# Side chains at the interface of a minibinder and a RepL domain-containing protein

The target, a plasmid replication protein RepL domain-containing protein from Caldicellulosiruptor, is represented by this sequence: MKKIGYKKMVDPETGEVQTFILIGHDFEDTDFVKLPFISIKLIMEDKDLAKSAMRILSYIVQHKISFNNYTFALSYEYDIKGNIDMSKKQYHLAIKKLIEKDLLIKIGRGRFMLNPRRIRYGRADQLRKFESEYDKIKKTEKGKGDKEC

The starting minibinder has 71 residues: MSAEELRKKIAIALDKIEEAMEKGDDKKAVKELKKLLDLLEELLESDEIDKDFLKFIINGVKEMIDEIKNQ

Predicted starting complex, target first:
Amino acid sequence: MKKIGYKKMVDPETGEVQTFILIGHDFEDTDFVKLPFISIKLIMEDKDLAKSAMRILSYIVQHKISFNNYTFALSYEYDIKGNIDMSKKQYHLAIKKLIEKDLLIKIGRGRFMLNPRRIRYGRADQLRKFESEYDKIKKTEKGKGDKEC
Amino acid sequence: MSAEELRKKIAIALDKIEEAMEKGDDKKAVKELKKLLDLLEELLESDEIDKDFLKFIINGVKEMIDEIKNQ
């Protein structure tokens, strides 16, 4: 029998303890996604995020990430059109909201990284590597903005 | 209750659950988890959220309750 439960995590940067639930793609599968309570709260704060952005997030989790890769290409034309009932305008608004809530970050033209602290899939050591990569991207964007003002 | 009110109450319930777990108060944690479950089930009846993902969250909460009660 497959167990789904909760665990506590300590954020290495803040020391904050986080509670999460385990969710499965298939209950007969050993693959689990850890969904921290903070992620559920972020999703619930905004009606548009709770509906349209959740569809995109679910698609990303199902089709774009793996144990070894949290970066991916994503576009309306190739991923959303014909697969998810959503206009191009709704898609871009949903992406903007995912970025605003720090669930997603843009890393290039049509390329993104999922925040490994918010949706956790894979081994702890690999997730720590993804967390470091995500943090570097965030610092680079903030440093550029500061220098270019 | 409106979906907006449900979403706000869900956030409050999550905070109370985390508080109970920090204190090691499993009985309060289960009580608040059951309240959260009721709110999520009511939200599921609304047209304003992705039902498939919400069902995953509901199942995760149910399993969390069972895990705590069976320790």
């Amino acid at each position: 029998m497959k167990k789904i439960g909760y665990k506590k995590m300590v954020d290495p940067e803040t020391g904050e303890v986080q509670t999460f639930i385990l969710i499965g793609h298939d209950f007969e599968d050993t693959d689990f996604v850890k969904l921290p309570f903070i992620s559920i709260k972020l999703i619930m704060e905004d009606k548009d995020l709770a509906k349209s952005a959740m569809r995109i997030l679910s698609y990303i989790v199902q089709h774009k990430i793996s144990f070894n890769n949290y970066t991916f290409a994503l576009s309306y034309e190739y991923d959303i059109k014909g697969n998810i009932d959503m206009s191009k305008k709704q898609y871009h608004l949903a992406i903007k909201k995912l970025i605003e809530k720090d669930l997603l970050i843009k890393i290039g033209r049509g390329r993104f990284m999922l925040n490994p602290r918010r949706i956790r899939y894979g081994r702890a050591d690999q997730l720590r590597k993804f967390e470091s990569e995500y943090d570097k991207i965030k610092k680079t964007e903030k440093g550029k903005g500061d220098k270019e003002c | 209750m409106s979906a907006e009110e449900l979403r706000k109450k869900i956030a409050i319930a999550l905070d109370k659950i985390e508080e109970a777990m920090e204190k090691g108060d499993d009985k309060k944690a289960v009580k608040e988890l059951k309240k959260l479950l009721d709110l999520l089930e009511e939200l599921l009846e609304s047209d304003e959220i992705d039902k498939d993902f919400l069902k995953f969250i509901i199942n995760g909460v149910k399993e969390m309750i069972d895990e705590i009660k069976n320790q």

The site spans a helical surface of the target, including F37, K41, M44 and M54, a strand running through I21 and I23, and a loop carrying Y6. The binder meets it mainly with helix 1, helix 3 and the loop preceding helix 3. All structures and binding outcomes here are computed predictions, with no affinity measurements behind them. Each step swaps one or two binder residues in the parent, the best design so far.

## The nonpolar face

Step 1 is L14I/I49W. In helix 1, L14 rests against target F37, I40 and K41, while I49 in the loop meets target M44 and A50. The pair is predicted to hurt binding severely. No reliable pose emerges, so the effects of a β-branched helix residue and a much larger loop residue cannot be separated.

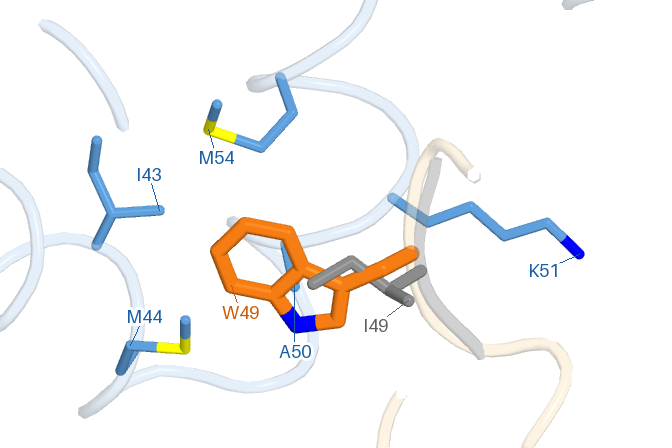
I49W near target M44, A50 and M54, with the old side chain gray, the new one orange and target residues blue. Each close-up shows one of several predicted models, with close polar atoms joined by dashes; the text goes by what most predictions agree on, which may be fewer bonds.

Step 2, M64H, replaces a helix 3 methionine lying against target Y6 and F37. Predicted engagement is reduced relative to the parent. The histidine only grazes target I4, G5, Y6 and F20, and binder I68 loses Y6. A flexible, nonpolar chain probably fits against these aromatic rings better than a polar imidazole.

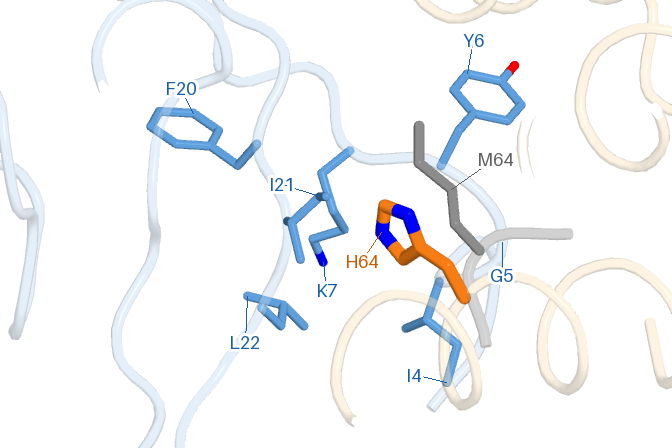
M64H with target I4, G5, Y6 and F20.

Step 3 applies F53V/E63L to helix 3, where F53 covers target I23, L35 and M54, and E63 leans on target I4. The result is a poorer predicted binder than the parent. V53 retains only M54, and L63 finds no stable partner. Valine seems too short to span the patch, although either swap may contribute.

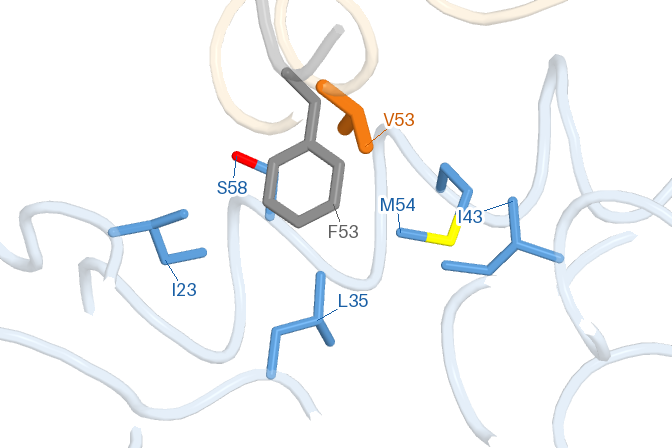
F53V with target I23, L35 and M54.

In step 4, F53P/M64E replaces the same phenylalanine along with the methionine beside target Y6 and F37. Binding is predicted to suffer greatly, and the complex cannot be modelled with confidence. Proline may disturb helix 3, while glutamate brings charge to a nonpolar contact.

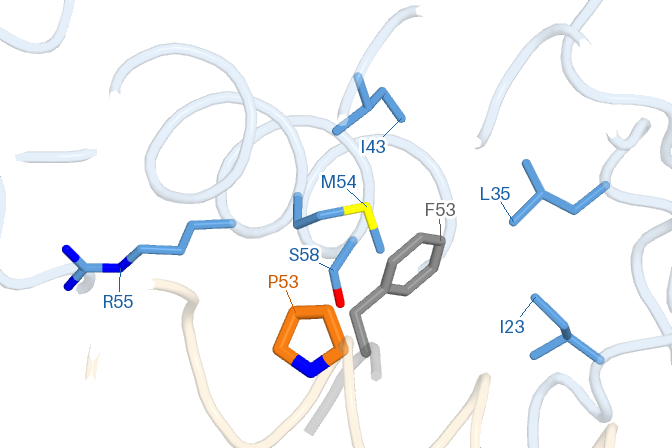
F53P with target I23, L35 and M54.

## Helix 1 and the contacts flanking it

Step 5 is R7Q/L14M. R7 hydrogen-bonds to the backbone of target M44 and lies along M44 and K47; L14 sits against target F37, I40 and K41. Predicted engagement falls far below the parent's, with no dependable pose. Losing arginine's reach or leucine's shape could be responsible.

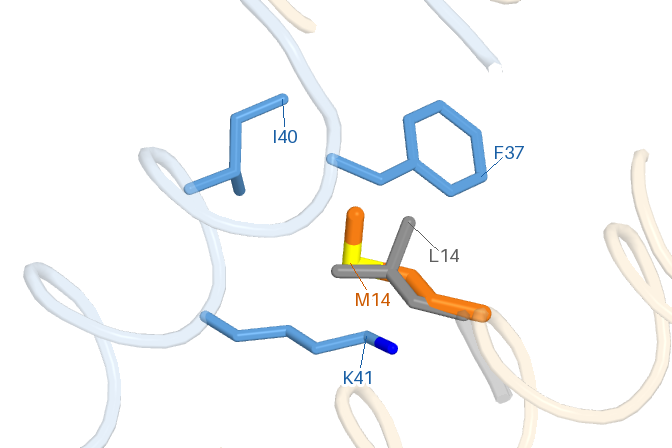
L14M with target F37, I40 and K41.

Step 6 makes E18Y/I57L. E18 contacts target T19 and F37 and forms a salt bridge with K41, while I57, in helix 3, contacts target I21 and L35. Relative to the parent, this is a much poorer predicted binder. Its placement is uncertain, but tyrosine cannot supply the salt bridge, and leucine branches differently from isoleucine.

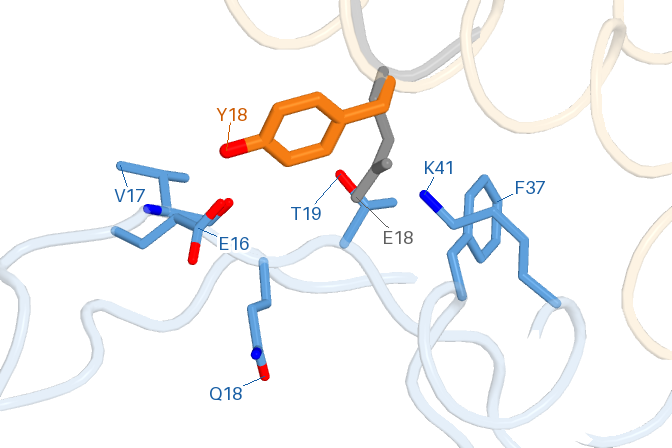
E18Y near target T19, F37 and K41, with the variant laid onto the earlier design's pose.

Step 7, G60S, adds a side chain where helix 3 skims target I4, I21 and L22. It is predicted to hurt binding badly. Serine brushes target I21, L22 and I23, while binder E18, L43 and F53 lose target T19, M44 and I23, respectively. Such scattered losses suggest that glycine permits a close approach which even a small side chain upsets.

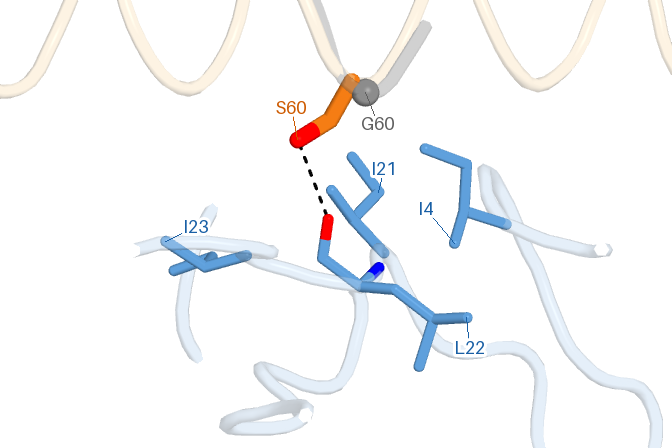
G60S with target I4, I21, L22 and I23.

Step 8, D15E, lengthens a helix 1 residue that forms a salt bridge with target K41. The predicted effect on engagement is a reduction. Glutamate makes only marginal contact with the lysine. With charge unchanged, the extra methylene probably misplaces the carboxylate.

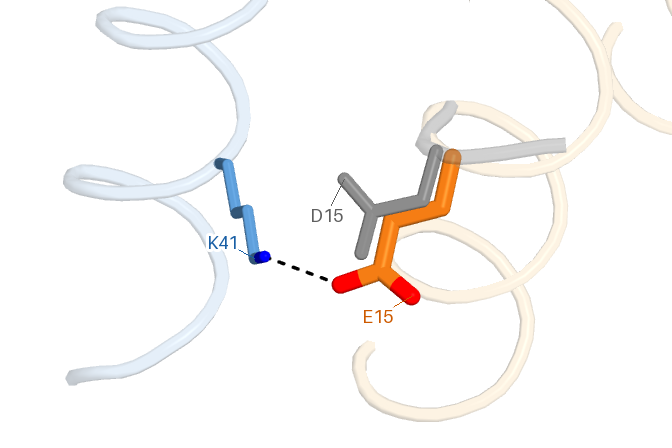
D15E with target K41.

Step 9 combines R7K/I68V, altering the arginine at target M44 and K47 and the helix 3 isoleucine at target Y6. The variant is expected to bind less well than the parent. V68 keeps Y6 and binder A11 gains target K41, but K7 retains only its packing against M44. The lost backbone hydrogen bond is a plausible cause, though untested alone.

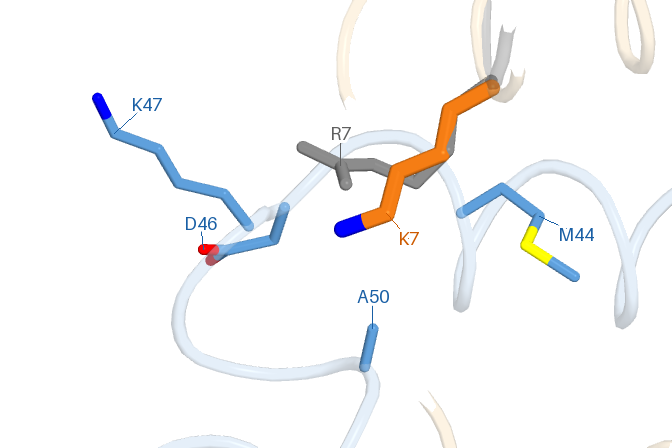
R7K with target M44 and K47.

In step 10, L14E/D50F replaces the leucine against target F37, I40 and K41, and a loop aspartate against target M54 and R55. Modelled binding is harmed greatly, and no credible pose remains. The swaps put charge into a largely nonpolar patch and remove an acid beside an arginine; either could be costly.

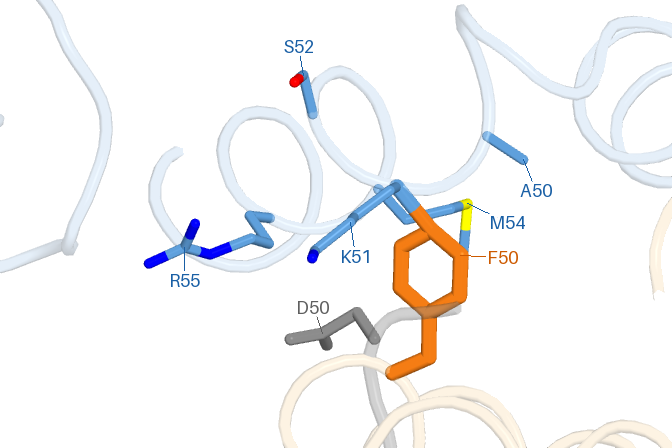
D50F with target A50, M54 and R55.

## Around the target's Y6 loop and strands

Step 11 is M21L/F56M. M21, in helix 1, touches target Y6 and hydrogen-bonds through its backbone to target K8; F56, in helix 3, rests on target I23. Predicted engagement improves, and this design becomes the parent. L21 keeps the hydrogen bond but leaves Y6, and M56 keeps I23. Binder M64 gains target K7, and binder E67 gains a hydrogen bond to Y6. Helix 3 may settle more favorably, but neither swap can be credited separately.

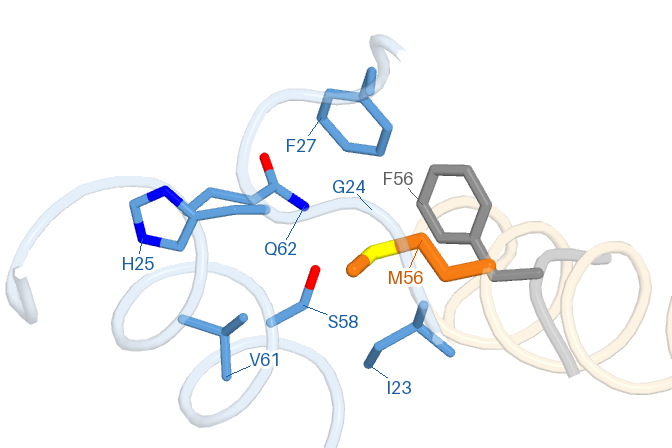
F56M with target I23, G24, S58 and Q62.

Step 12 makes E22D/E67Y. E22, in helix 1, scarcely reaches target K8, whereas E67, in helix 3, packs and hydrogen-bonds with target Y6 and forms a salt bridge with target K7. The variant is predicted to be roughly equivalent to the parent, which is retained. D22 forms a salt bridge with K8, and Y67 lies against target I4, G5 and Y6. These gains may be offset by the loss of E67's polar bonds and binder M64's contact with K7.

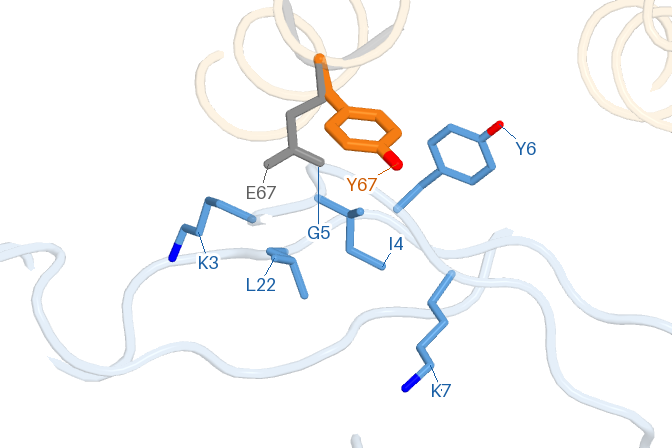
E67Y with target I4, G5, Y6 and K7.

Step 13, E18Y/L40F, changes the glutamate at target T19, F37 and K41 and a helix 2 leucine that just reaches target M44. It is predicted to hurt binding severely. Y18 merely skims target V17 and T19, and F40 skims target I40 and M44. Binder L43 loses M44, M64 loses target K7, and E67 loses its hydrogen bond to target Y6. Together with step 6, this suggests that tyrosine suits position 18 poorly, although it is never tried alone.

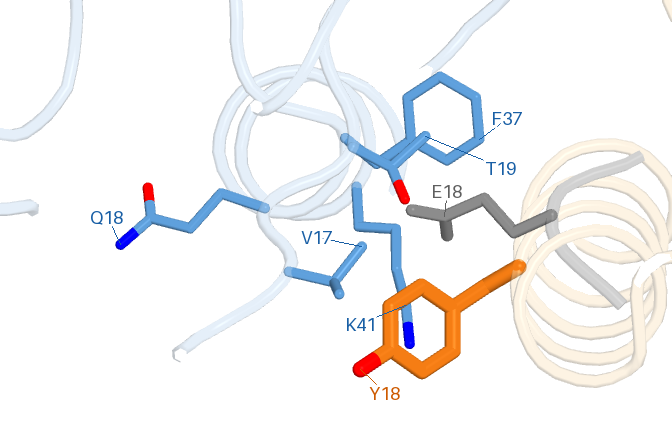
E18Y with target V17, T19, F37 and K41.

## The binder loop and helix 3

Step 14 applies E48I/I49K to the loop, where E48 grazes target K51 and I49 now lies against target M44 and M54. Predicted engagement is lower than the parent's. I48 only brushes target A50 and M54, and K49 brushes target R55 and D85. Binder E67 also loses its polar bonds to target Y6 and K7. The charged lysine probably cannot replace nonpolar packing against the methionines.

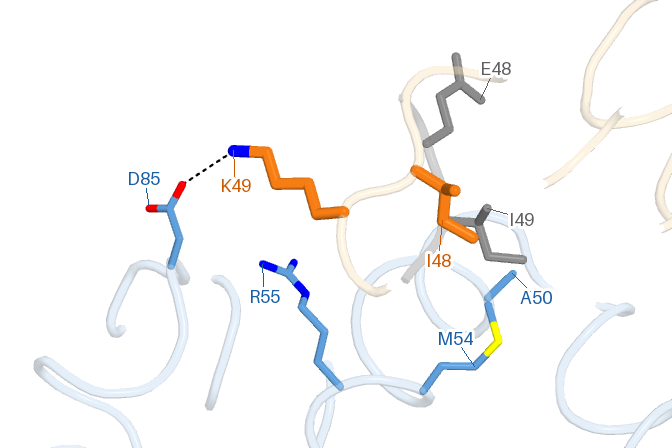
I49K and E48I near target A50, M54, R55 and D85, with the old binder laid onto the new pose.

Step 15 is I17W/I57V. I17, in helix 1, contacts target F37, and I57 contacts target I21 and L35. This makes a far poorer predicted binder, with no trustworthy pose. Tryptophan may crowd F37, or valine may leave a gap against the strands.

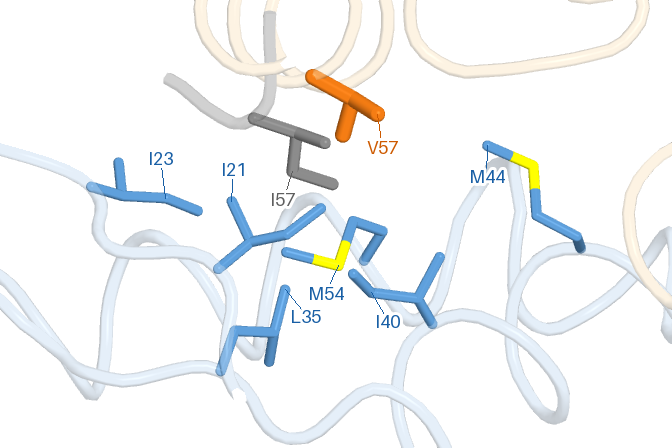
I57V with target I21, I23 and L35.

In step 16, L40R/M56L replaces the leucine near target M44 and the methionine on target I23. Binding is predicted to suffer heavily. R40 has no lasting target contact, and L56 only grazes target I4 and I23. Binder E63 gains I4, but binder L43, F53 and I57 lose target M44, S58 and I21, respectively. Both position 40 variants lose the L43 contact, hinting that this leucine supports helix 2 packing.

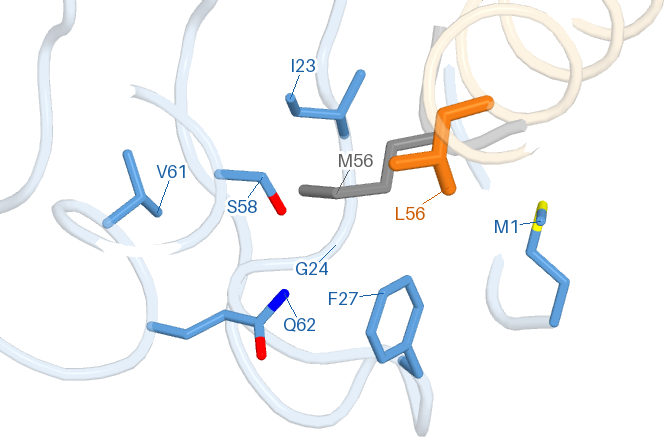
M56L with target I23, G24 and S58.

Step 17 makes I49F/E63R. I49 lies against target M44 and M54, while E63 now has only a glancing contact with target Y6. Predicted engagement increases, and both swaps are carried forward. F49 covers target M44, A50 and M54. R63 hydrogen-bonds to the backbone of target L22, forms a salt bridge with target D29 and rests on target F32, although binder M64 loses target K7. Broader nonpolar coverage and complementary charge may both contribute.

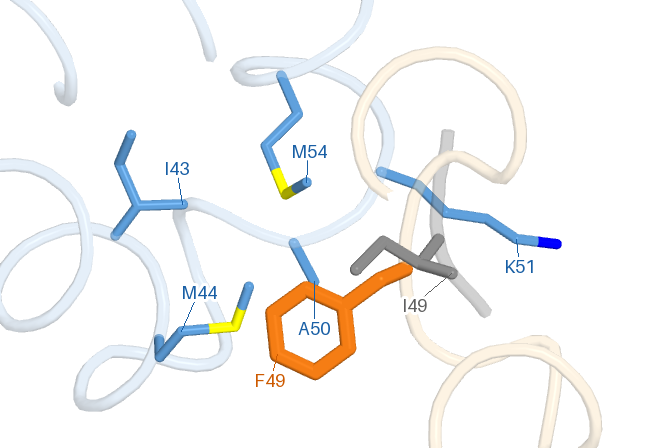
I49F with target M44, A50 and M54.

Step 18 tries E67Y alone, in a parent whose E67 hardly reaches target Y6. The variant is a better predicted binder and becomes the parent. Y67 lies against target K3, I4 and Y6, while binder F53 gains target L57 and binder M64 gains packing against Y6. Unlike in step 12, the glutamate has no polar bonds with the target to surrender, which may explain the difference; the accompanying residues also differ.

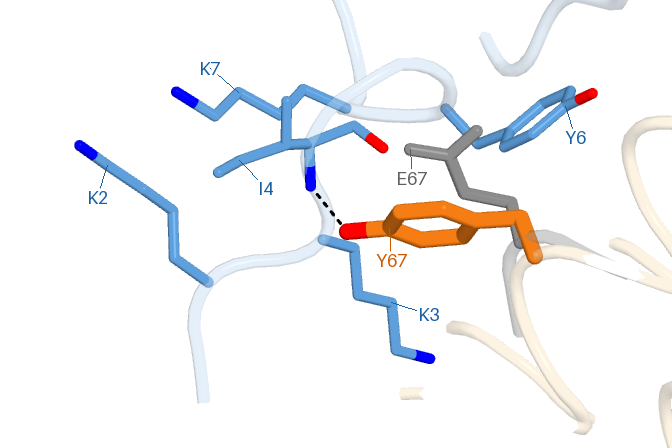
E67Y with target K3, I4 and Y6.

Step 19 is D47G/M64H. In the loop, D47 forms a backbone hydrogen bond and a salt bridge with target K51. M64 contacts target Y6 and F37, with a backbone hydrogen bond to Y6. The pair is predicted to hurt binding. G47 keeps only the backbone bond, and H64 shifts to target M9 and a hydrogen bond with the backbone of target F20. As in step 2, histidine appears not to replace methionine's packing, though the lost salt bridge may also matter.

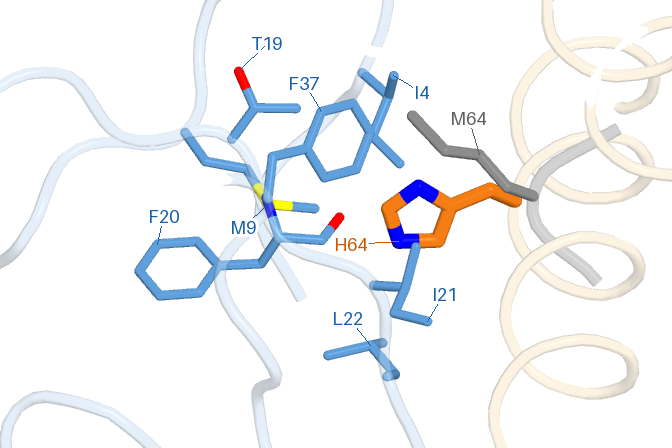
M64H with target M9, F20 and F37.

## The interface as a whole

The best design comes from step 18 and carries M21L/I49F/F56M/E63R/E67Y. It has a confidently modelled interface and is predicted to bind far better than the starting design.

Its sequence is: MSAEELRKKIAIALDKIEEALEKGDDKKAVKELKKLLDLLEELLESDEFDKDFLKMIINGVKRMIDYIKNQ

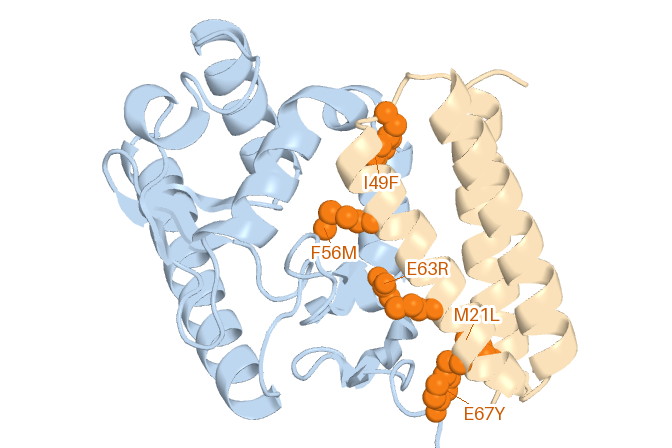
The whole final complex, with the target pale blue, the binder pale orange and side chains that differ from the start as orange spheres.

The predictions favor a well-fitted nonpolar core. Binder L14 and I17 cover target F37, while I10, L43 and F49 gather around target M44. Phenylalanines at binder positions 49 and 53 share target I43 and M54. Along helix 3, M56 and I57 meet the target's strands, G60 appears to allow a close approach, and M64 and Y67 meet target Y6.

Around this core, the models favor polar side chains of suitable length and charge: binder R7 for the backbone of target M44, D15 for target K41, D47 for target K51 and R63 for target D29. Glutamate remains preferable to tyrosine at binder position 18, although the final model lacks its salt bridge.

The clearest swaps to avoid, each predicted to weaken binding alone, are G60S, D15E and M64H. Paired swaps argue more tentatively against shrinking F53, reshaping L14 or I57, replacing L40, adding bulk at position 17, and placing charge at positions 14, 49 or 64.